# An antibody Fv against a Kazal-like domain

The binder covers a surface of a Kazal-like domain-containing protein from Anas. Much of it is an exposed loop mixing basic and hydrophobic residues, bordered by a helix and part of the C-terminal tail.

Target: EPDGAADQGTEANCGNYDLRKGCTKIFDPICGTDDVLYSNECLLCSQNLQRHTNVRIKYRGKCQNPSPRSNPAQN

Starting design: VH: QVQLVQSGAEVKKPGASVKVSCKVSGYTSDKYIRHWVRQAPGKGLEWMGGFFKYIDEIIYAQKFQGRVTMTEDTSTDTAYMELSSLRSEDTAVYYCATEDLGENSDSGFAPWGQGTLVTVSS VL: QSVVTQPPSVSAAPGQKVTISCSGSSSNIGIFFVSWYQQLPGTAPKLLIYDNDKRPSGIPDRFSGSKSGTSATLGITGLQTGDEADYYCGTMDFTNFTDVFGGGTKLTVL

The predicted pose of the binder on its target:
């Protein structure tokens, strides 16, 4: 059967991070549903908080077809 | 416990390359970054790049992209930084430093090597 | 030119307190932990503070750090003449996923 709702990615587990203190620089890449590379899950969470967005995890790893807004240092 | 011992001072002509070594001894976790930082005389610290050991990735500062190569030889526990197409403004002390991101380690750049003076002159 | 700024110099008398600021943005200090380094003349930098406010073993508690928003502060109490040095803050910048240092602050103890 169709898995259409699940096709929109997975909710990041942002409760694991204290975003007021900050994110680590550990590189554990995530491709967001916006096709932007996030260097780790904490960074995706931080950006959602700062920009009031709801980007989800499309898949773990570097983006295969990155957005033009992707961080060039990660490509 | 970790110690970083760098190669000796170098004098180079413009257009040449330099390769600075950084011998590592002692324990680190599996989650470390080997950083290279330079400091021109009378100037501040300038990050050049880092080797993220645990994922075998290297990130170079944009200013040095295309001129710098960072490598590590695990058989000799030695890190290398090579800077090509040298100019007089590359005259600086070059440091290697370790950042240990392991659970029981202090993050931040510690320890640092003693520094290697590279002088670029005609 | 650093994306993270520090005052070029500060001074205070022995025994007094001084603070050194580190000003950044939402792409660096606002996201990442801040560290502080002391560089005595002719020596390699030494880590004073990591993870915003933590001291490595061997660093006395008269050195302290804090972070609020996009700014960080190094505090030094009980100033000694041996504290005369350059002080650098360090963090990461999300724009290129690169480490950055502030421009440095020279502390003079009168």
């Amino acid at each position: 059967e169709p898995d259409g709702a699940a096709d929109q990615g997975t909710e990041a587990n942002c409760g694991n991070y204290d975003l007021r203190k900050g994110c680590t620089k550990i590189f554990d890449p995530i491709c967001g549903t916006d096709d932007v590379l996030y260097s780790n899950e904490c960074l995706l969470c931080s950006q959602n908080l700062q920009r009031h967005t709801n980007v989800r995890i499309k898949y773990r790893g570097k983006c295969q077809n990155p957005s033009p807004r992707s961080n060039p240092a990660q490509n | 416990q970790v110690q970083l011992v760098q190669s000796g001072a170098e004098v180079k002509k413009p257009g040449a390359s330099v390769k600075v070594s950084c011998k590592v001894s002692g324990y680190t976790s599996d989650k470390y970054i080997r950083h290279w930082v330079r400091q021109a005389p009378g100037k501040g610290l300038e990050w050049m790049g880092g080797f993220f050991k645990y994922i075998d990735e290297i990130i170079y500062a944009q200013k040095f992209q295309g001129r710098v190569t960072m490598t590590e030889d695990t058989s000799t526990d030695t890190a290398y930084m090579e800077l090509s197409s040298l100019r007089s403004e590359d005259t600086a002390v070059y440091y290697c430093a370790t950042e240990d991101l392991g659970e029981n380690s202090d993050s931040g750049f510690a320890p640092w090597g003693q520094g290697t003076l590279v002088t670029v002159s005609s | 030119q650093s994306v993270v700024t520090q005052p070029p110099s500060v001074s205070a008398a022995p025994g007094q307190k001084v603070t050194i600021s580190c000003s950044g943005s939402s792409s660096n200090i606002g996201i990442f932990f801040v560290s502080w380094y002391q560089q005595l003349p002719g020596t390699a930098p030494k880590l004073l503070i990591y993870d915003n406010d933590k001291r490595p073993s061997g660093i006395p508690d008269r050195f302290s750090g804090s972070k609020s928003g996009t700014s960080a502060t190094l505090g030094i109490t009980g100033l000694q003449t041996g504290d005369e040095a350059d002080y650098y803050c360090g963090t990461m910048d999300f724009t290129n996923f690169t480490d950055v240092f502030g421009g440095g602050t020279k502390l003079t103890v009168l």

The loop runs from R20 to F27, the helix presents L43, S46, Q47 and Q50, and the tail adds N71 to A73. Target residues have no prefix, while H: and L: mark the binder's heavy and light chains, each numbered sequentially. All structures and effects on binding here are computed, not measured. Each round mutates the baseline, the best design so far.

## Round 1: L:T95I

L:T95, in CDR-L3, hydrogen-bonds to N71 through its backbone. L:T95I on the binder leaves predicted binding flat against the baseline, which stays. Isoleucine only grazes N71, so that bond seems dispensable.

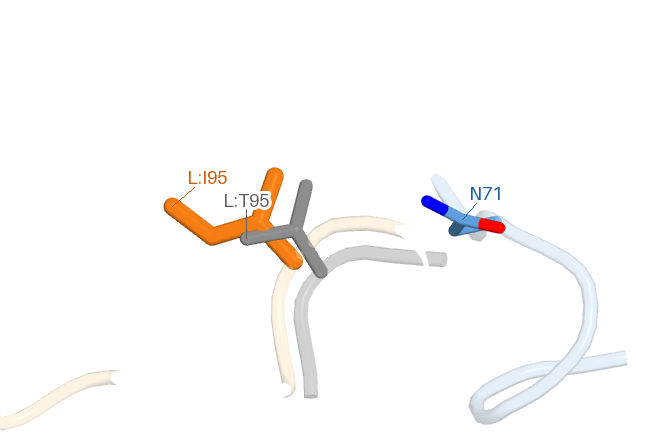
L:T95I beside N71, with the old side chain gray, the new one orange and the target blue. The close-ups each come from a single predicted structure, whose polar contacts are dashed; the text follows the consensus of the predictions, so the two can differ.

## Round 2: L:I31G + L:D99E

L:I31 (CDR-L1) rests on C23 and shares a backbone hydrogen bond with it; L:D99 (CDR-L3) forms a salt bridge with K25. With L:I31G + L:D99E, affinity is expected to stay put, and neither is kept. Glycine retains the backbone bond and glutamate the salt bridge, which probably explains the tolerance.

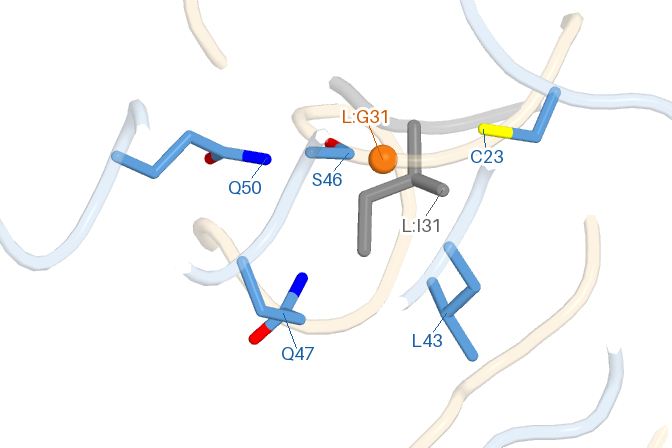
L:I31G with C23, L43, S46, Q47 and Q50.

## Round 3: L:F33Y + L:N96R

L:F33 (CDR-L1) lies along K21 to T24, while L:N96 (CDR-L3) brushes N71 and A73. Think of L:F33Y + L:N96R as neutral for predicted binding; the baseline stands. Tyrosine covers the same stretch, arginine skims P72, and L:F32 gains contact with K25. The added hydroxyl and charge apparently find little to do.

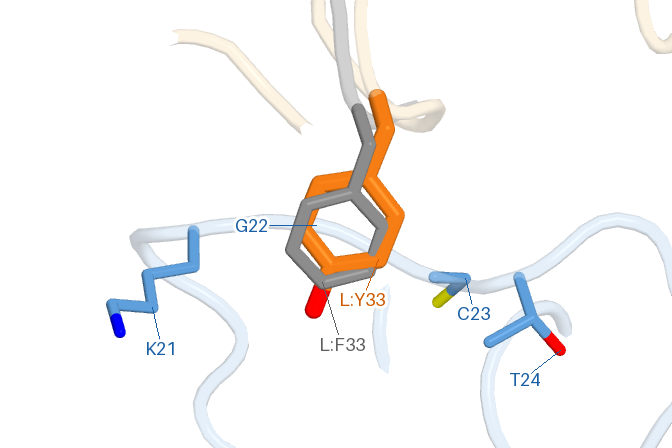
L:F33Y with K21, G22, C23 and T24.

## Round 4: H:Y54G + L:I31F

H:Y54 (CDR-H2) leans on I26 and hydrogen-bonds to the F27 backbone; L:I31 sits against C23. H:Y54G + L:I31F on the binder takes predicted binding down from the baseline and is discarded. No reliable complex emerges, so the lost tyrosine, the bulkier phenylalanine or both could be responsible.

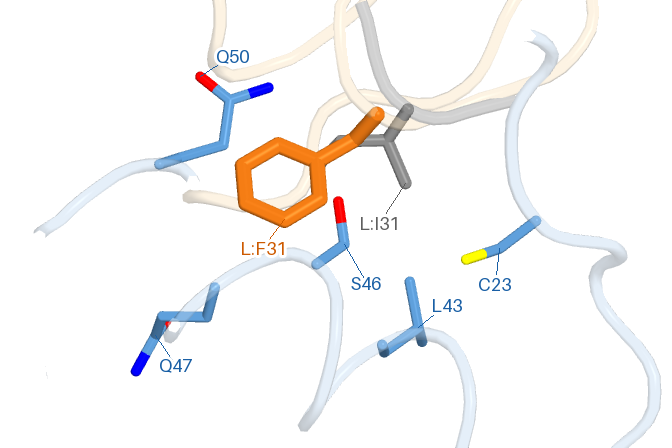
L:I31F with C23, L43, S46, Q47 and Q50.

## Round 5: L:F97Y + L:D99N

In CDR-L3, L:F97 contacts K25 and S39, and L:D99 pairs with the K25 charge. With L:F97Y + L:D99N, modelled affinity holds steady, as does the baseline. Tyrosine bonds to the K25 backbone and contacts S39 and N71, while L:F33 gains a backbone bond to C23. Asparagine hydrogen-bonds to K25, suggesting that a neutral polar partner can serve, at least alongside these new bonds.

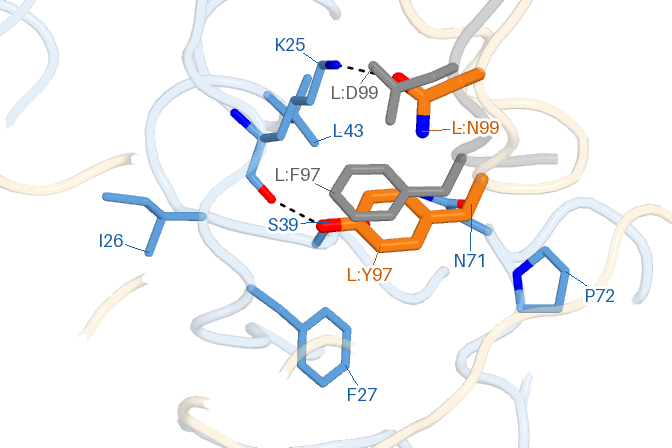
L:F97Y + L:D99N with target residues including K25, S39 and N71.

## Round 6: H:E99Y + L:F32L

H:E99 (CDR-H3) makes another salt bridge with K25, and L:F32 (CDR-L1) touches T24 and L43. Think of H:E99Y + L:F32L as a large downgrade to predicted binding, so both are dropped. The binder cannot be placed with confidence. Replacing an acid beside the lysine with a bulky ring is a plausible cause, though the leucine may contribute.

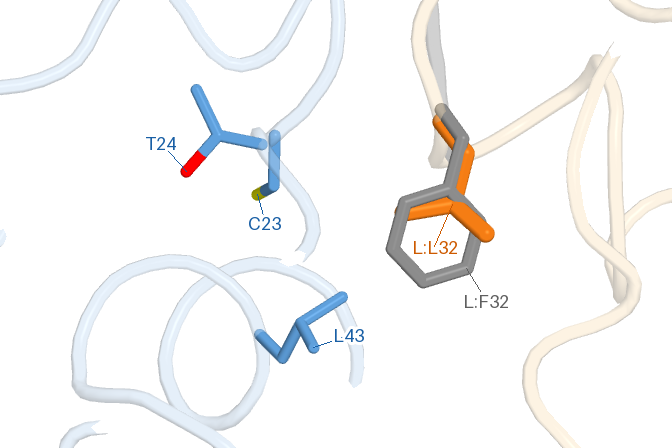
L:F32L with C23, T24 and L43.

## Round 7: L:D99W

Here L:D99, the light chain's salt-bridge partner for K25, changes alone. L:D99W on the binder sends computed binding below the baseline and is not kept. The resulting complex is uncertain. Tryptophan is probably too large and nonpolar for a site that accepts glutamate and asparagine.

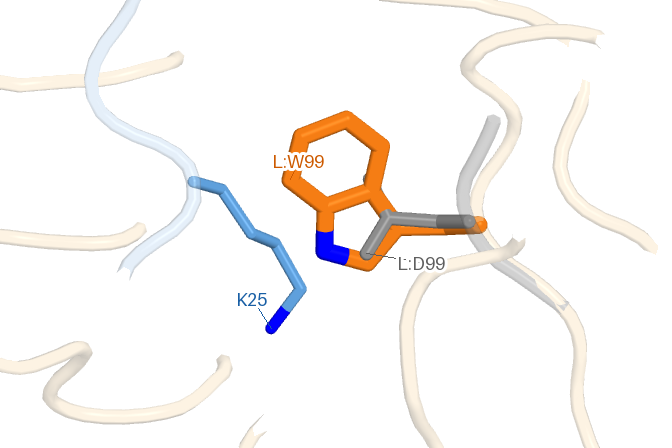
L:D99W with K25.

## Round 8: H:Y54W + L:F32M

H:Y54 engages I26 and the F27 backbone, while L:F32 meets T24 and L43. With H:Y54W + L:F32M, affinity is predicted to stay put, and the baseline remains. Tryptophan lies against I26 and F27, methionine against C23 and K25, and L:I31 reaches S46. New packing may offset the lost hydrogen bond.

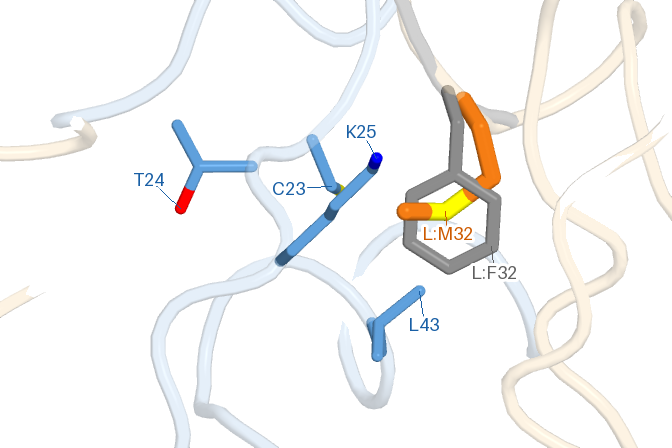
L:F32M with C23, T24, K25 and L43.

## Round 9: H:Y54P + L:F32I

Again H:Y54 starts on I26 and F27, and L:F32 on T24 and L43. Think of H:Y54P + L:F32I as neutral for modelled binding; neither is adopted. The binder shifts: proline has no lasting contact, isoleucine meets K25 and L43, and L:F33 gains a backbone bond to C23. Neither original ring seems essential.

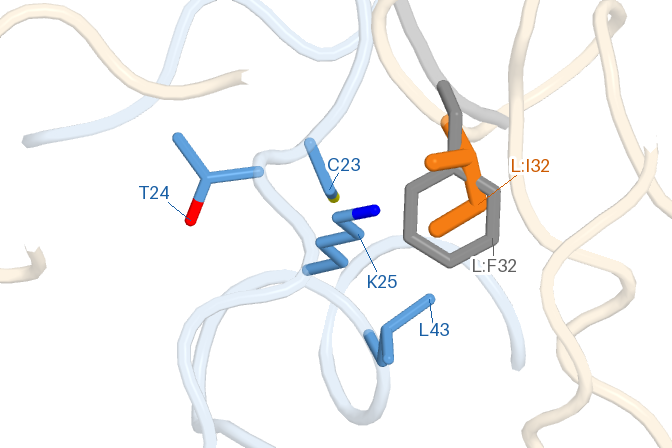
L:F32I with C23, T24, K25 and L43.

## Round 10: L:F32L + L:D99P

L:F32 covers T24 and L43, and L:D99 pairs with K25. L:F32L + L:D99P on the binder puts predicted binding far below the baseline and is set aside. There is no dependable structure to inspect. Proline offers the lysine no polar side chain and may distort CDR-L3, but its effect cannot be separated from the leucine's.

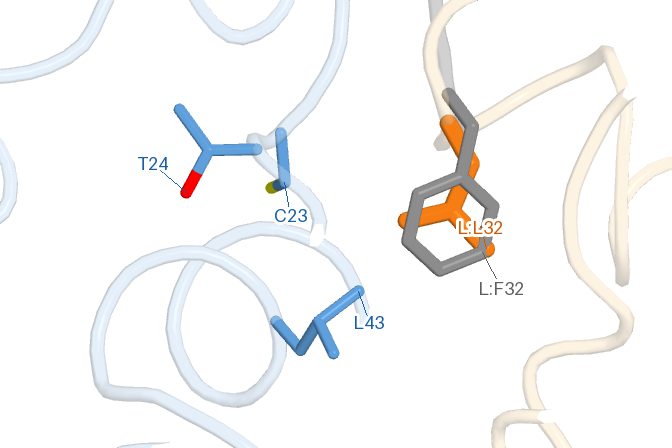
L:F32L with C23, T24 and L43.

## Round 11: H:F52Y + L:G30R

H:F52 (CDR-H2) only just reaches K25, and L:G30 (CDR-L1) grazes Q50. With H:F52Y + L:G30R, affinity is expected to increase, and both enter the baseline. Tyrosine settles against F27 and arginine against Q50, while H:Y54 leaves I26. Turning marginal positions into real contacts probably helps, though either mutation could account for the gain.

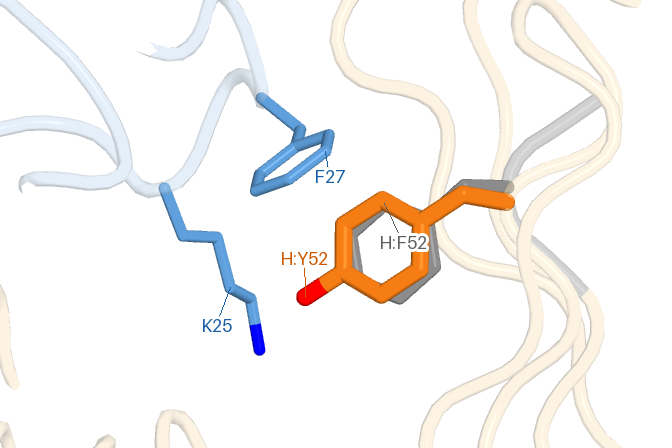
H:F52Y with K25 and F27.

## Round 12: H:E57D + L:F33W

H:E57 (CDR-H2) forms a salt bridge with K62, and L:F33 spans K21 to T24. Think of H:E57D + L:F33W as a downgrade to predicted binding, and one that is not carried forward. Aspartate keeps the bridge, and tryptophan adds hydrogen bonds to the target loop's backbone. However, H:I33 and H:L101 lose K25, and L:F94 loses L43. These losses may outweigh the local gains.

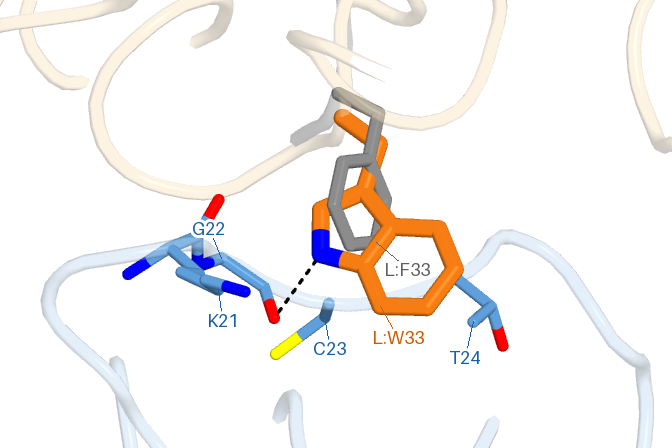
L:F33W with K21, G22, C23 and T24.

## Round 13: L:T95I

In this baseline, L:T95 has no consistent target contact. L:T95I on the binder leaves computed binding flat and is not adopted. Its backbone bonds to N71 and L:F97 reaches Q74, but these tail contacts appear to add little.

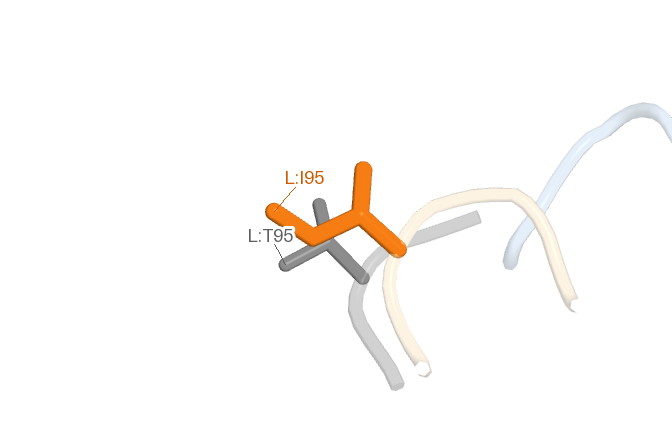
L:T95I, with no target residue near enough to draw.

## Round 14: H:I33E + H:H35D

In CDR-H1, H:I33 presses against K25 and H:H35 brushes it. With H:I33E + H:H35D, affinity is predicted to decrease sharply, so the baseline stands. The bound arrangement is unresolved. K25 already has acidic partners, so further acids may repel them and be costly to bury, while the isoleucine's nonpolar surface is lost.

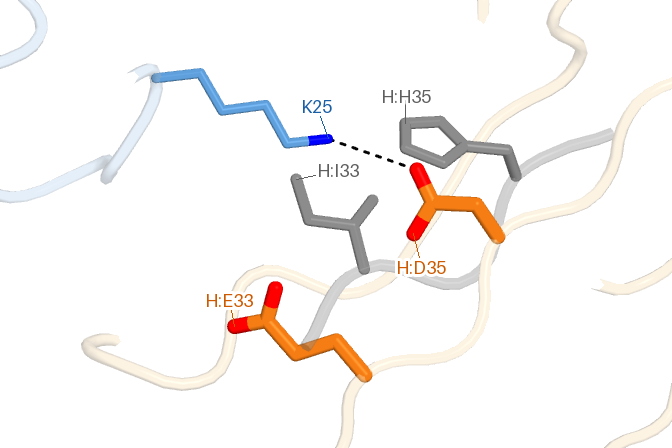
H:I33E + H:H35D with K25.

## Round 15: L:M92F

L:M92 (CDR-L3) lies against K25. Think of L:M92F as an upgrade to predicted binding; it joins the baseline. Phenylalanine keeps the K25 contact, L:I31 gains L43 and S46, and L:F32 trades L43 for T24. The rigid ring may fit the lysine's hydrocarbon stem better and help seat CDR-L1.

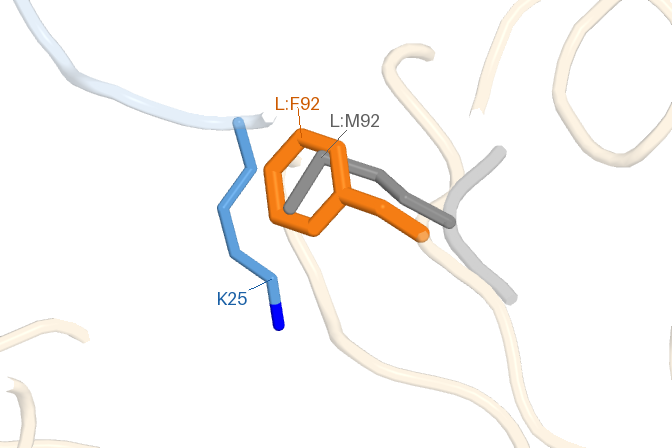
L:M92F with K25.

## Round 16: H:I55Y + L:F32L

H:I55 (CDR-H2) touches F27, and L:F32 now spans C23 to K25. H:I55Y + L:F32L on the binder brings modelled binding down from the baseline and is dropped. Tyrosine adds P29 and leucine meets K25 and L43, but L:R30 loses its packing with Q50, L:I31 with C23 and L:F97 with S39. Every round containing L:F32L has fared worse, which casts suspicion on it, although it never appears alone.

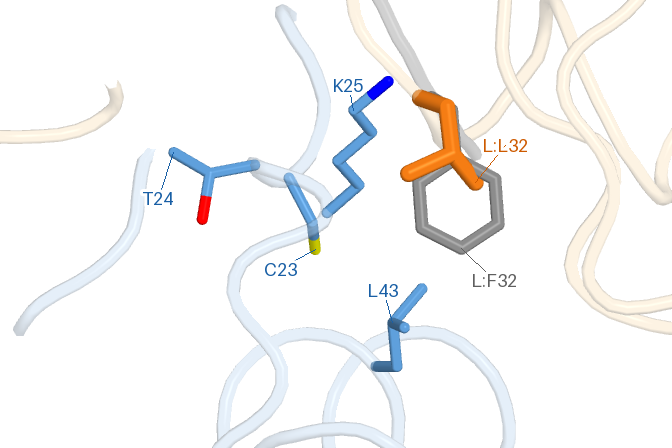
L:F32L with C23, T24, K25 and L43.

## Round 17: L:T95I

L:T95 now skims N71 and P72. With L:T95I, affinity is expected to stay put, and threonine remains. Isoleucine makes the same glancing contacts, consistent with a peripheral position.

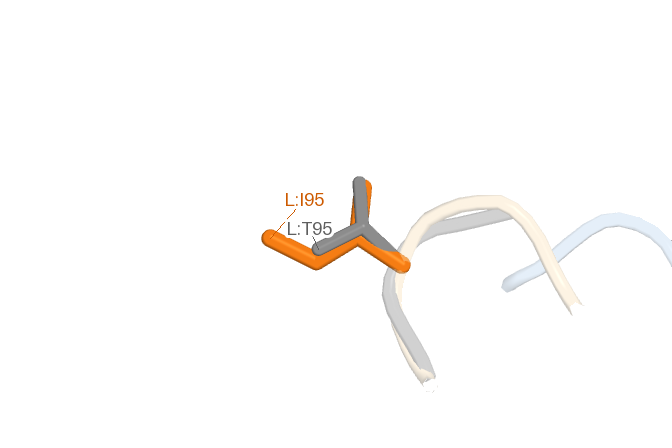
L:T95I, with no target residue within drawing range.

## Round 18: H:G102T + L:F94H

H:G102 (CDR-H3) has no stable contact, while L:F94 (CDR-L3) rests on L43 and Q47. Think of H:G102T + L:F94H as an upgrade to computed binding; both are kept. Histidine retains L43 and hydrogen-bonds to Q47. Threonine merely brushes T24 and I26, but H:D106 now bonds to T24 and the K25 backbone, while L:F33 loses its backbone bond to C23. A better-positioned CDR-H3, a polar partner for Q47 or both may explain the gain.

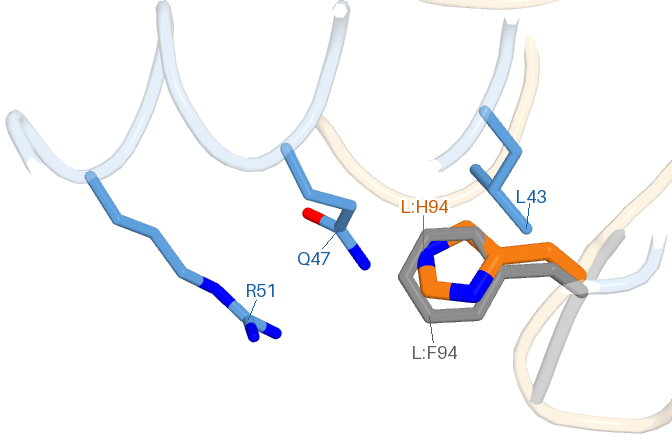
L:F94H with L43, Q47 and R51.

## The best design

The best design carries H:F52Y + H:G102T + L:G30R + L:M92F + L:F94H. Its predicted binding is far better than the starting design's, and its interface is modelled with confidence.

Final design: VH: QVQLVQSGAEVKKPGASVKVSCKVSGYTSDKYIRHWVRQAPGKGLEWMGGFYKYIDEIIYAQKFQGRVTMTEDTSTDTAYMELSSLRSEDTAVYYCATEDLTENSDSGFAPWGQGTLVTVSS VL: QSVVTQPPSVSAAPGQKVTISCSGSSSNIRIFFVSWYQQLPGTAPKLLIYDNDKRPSGIPDRFSGSKSGTSATLGITGLQTGDEADYYCGTFDHTNFTDVFGGGTKLTVL

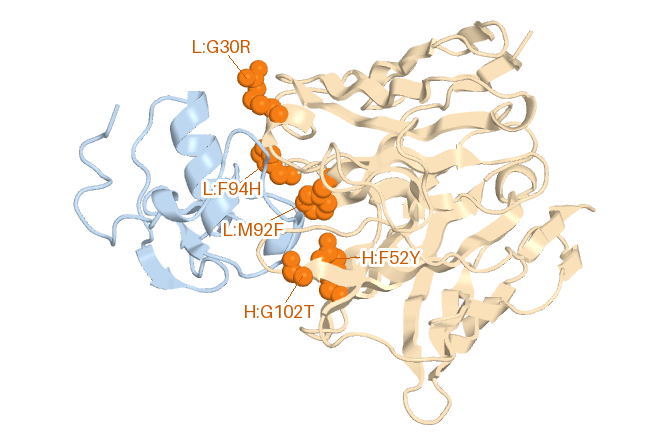
The whole final complex, with the target pale blue, the binder pale orange and the mutated side chains as orange spheres.

## What this target wants

The predictions favor a binder that encloses K25, with H:E99 and L:D99 meeting its charge and nonpolar H:I33, H:L101 and L:F92 packed around it. L:M92F is the only gain traced to a single mutation. Position L:99 appears to need an acidic or polar side chain of modest size.

Around this center, they favor L:F33 along K21 to T24, a backbone bond from L:I31 to C23, and H:D106 bonding to the loop. H:Y52 and H:I55 cover F27, while L:R30 and L:H94 meet the helix's glutamines, though the mutations among these arrive in pairs. H:Y54 and L:T95 seem more forgiving.

The predictions argue against tryptophan at L:99 and against adding acids at H:33 and H:35 together. They also suggest caution with H:E99Y, L:D99P, L:F32L and L:F33W, each seen only with a partner, and with any new contact that costs existing packing around K25.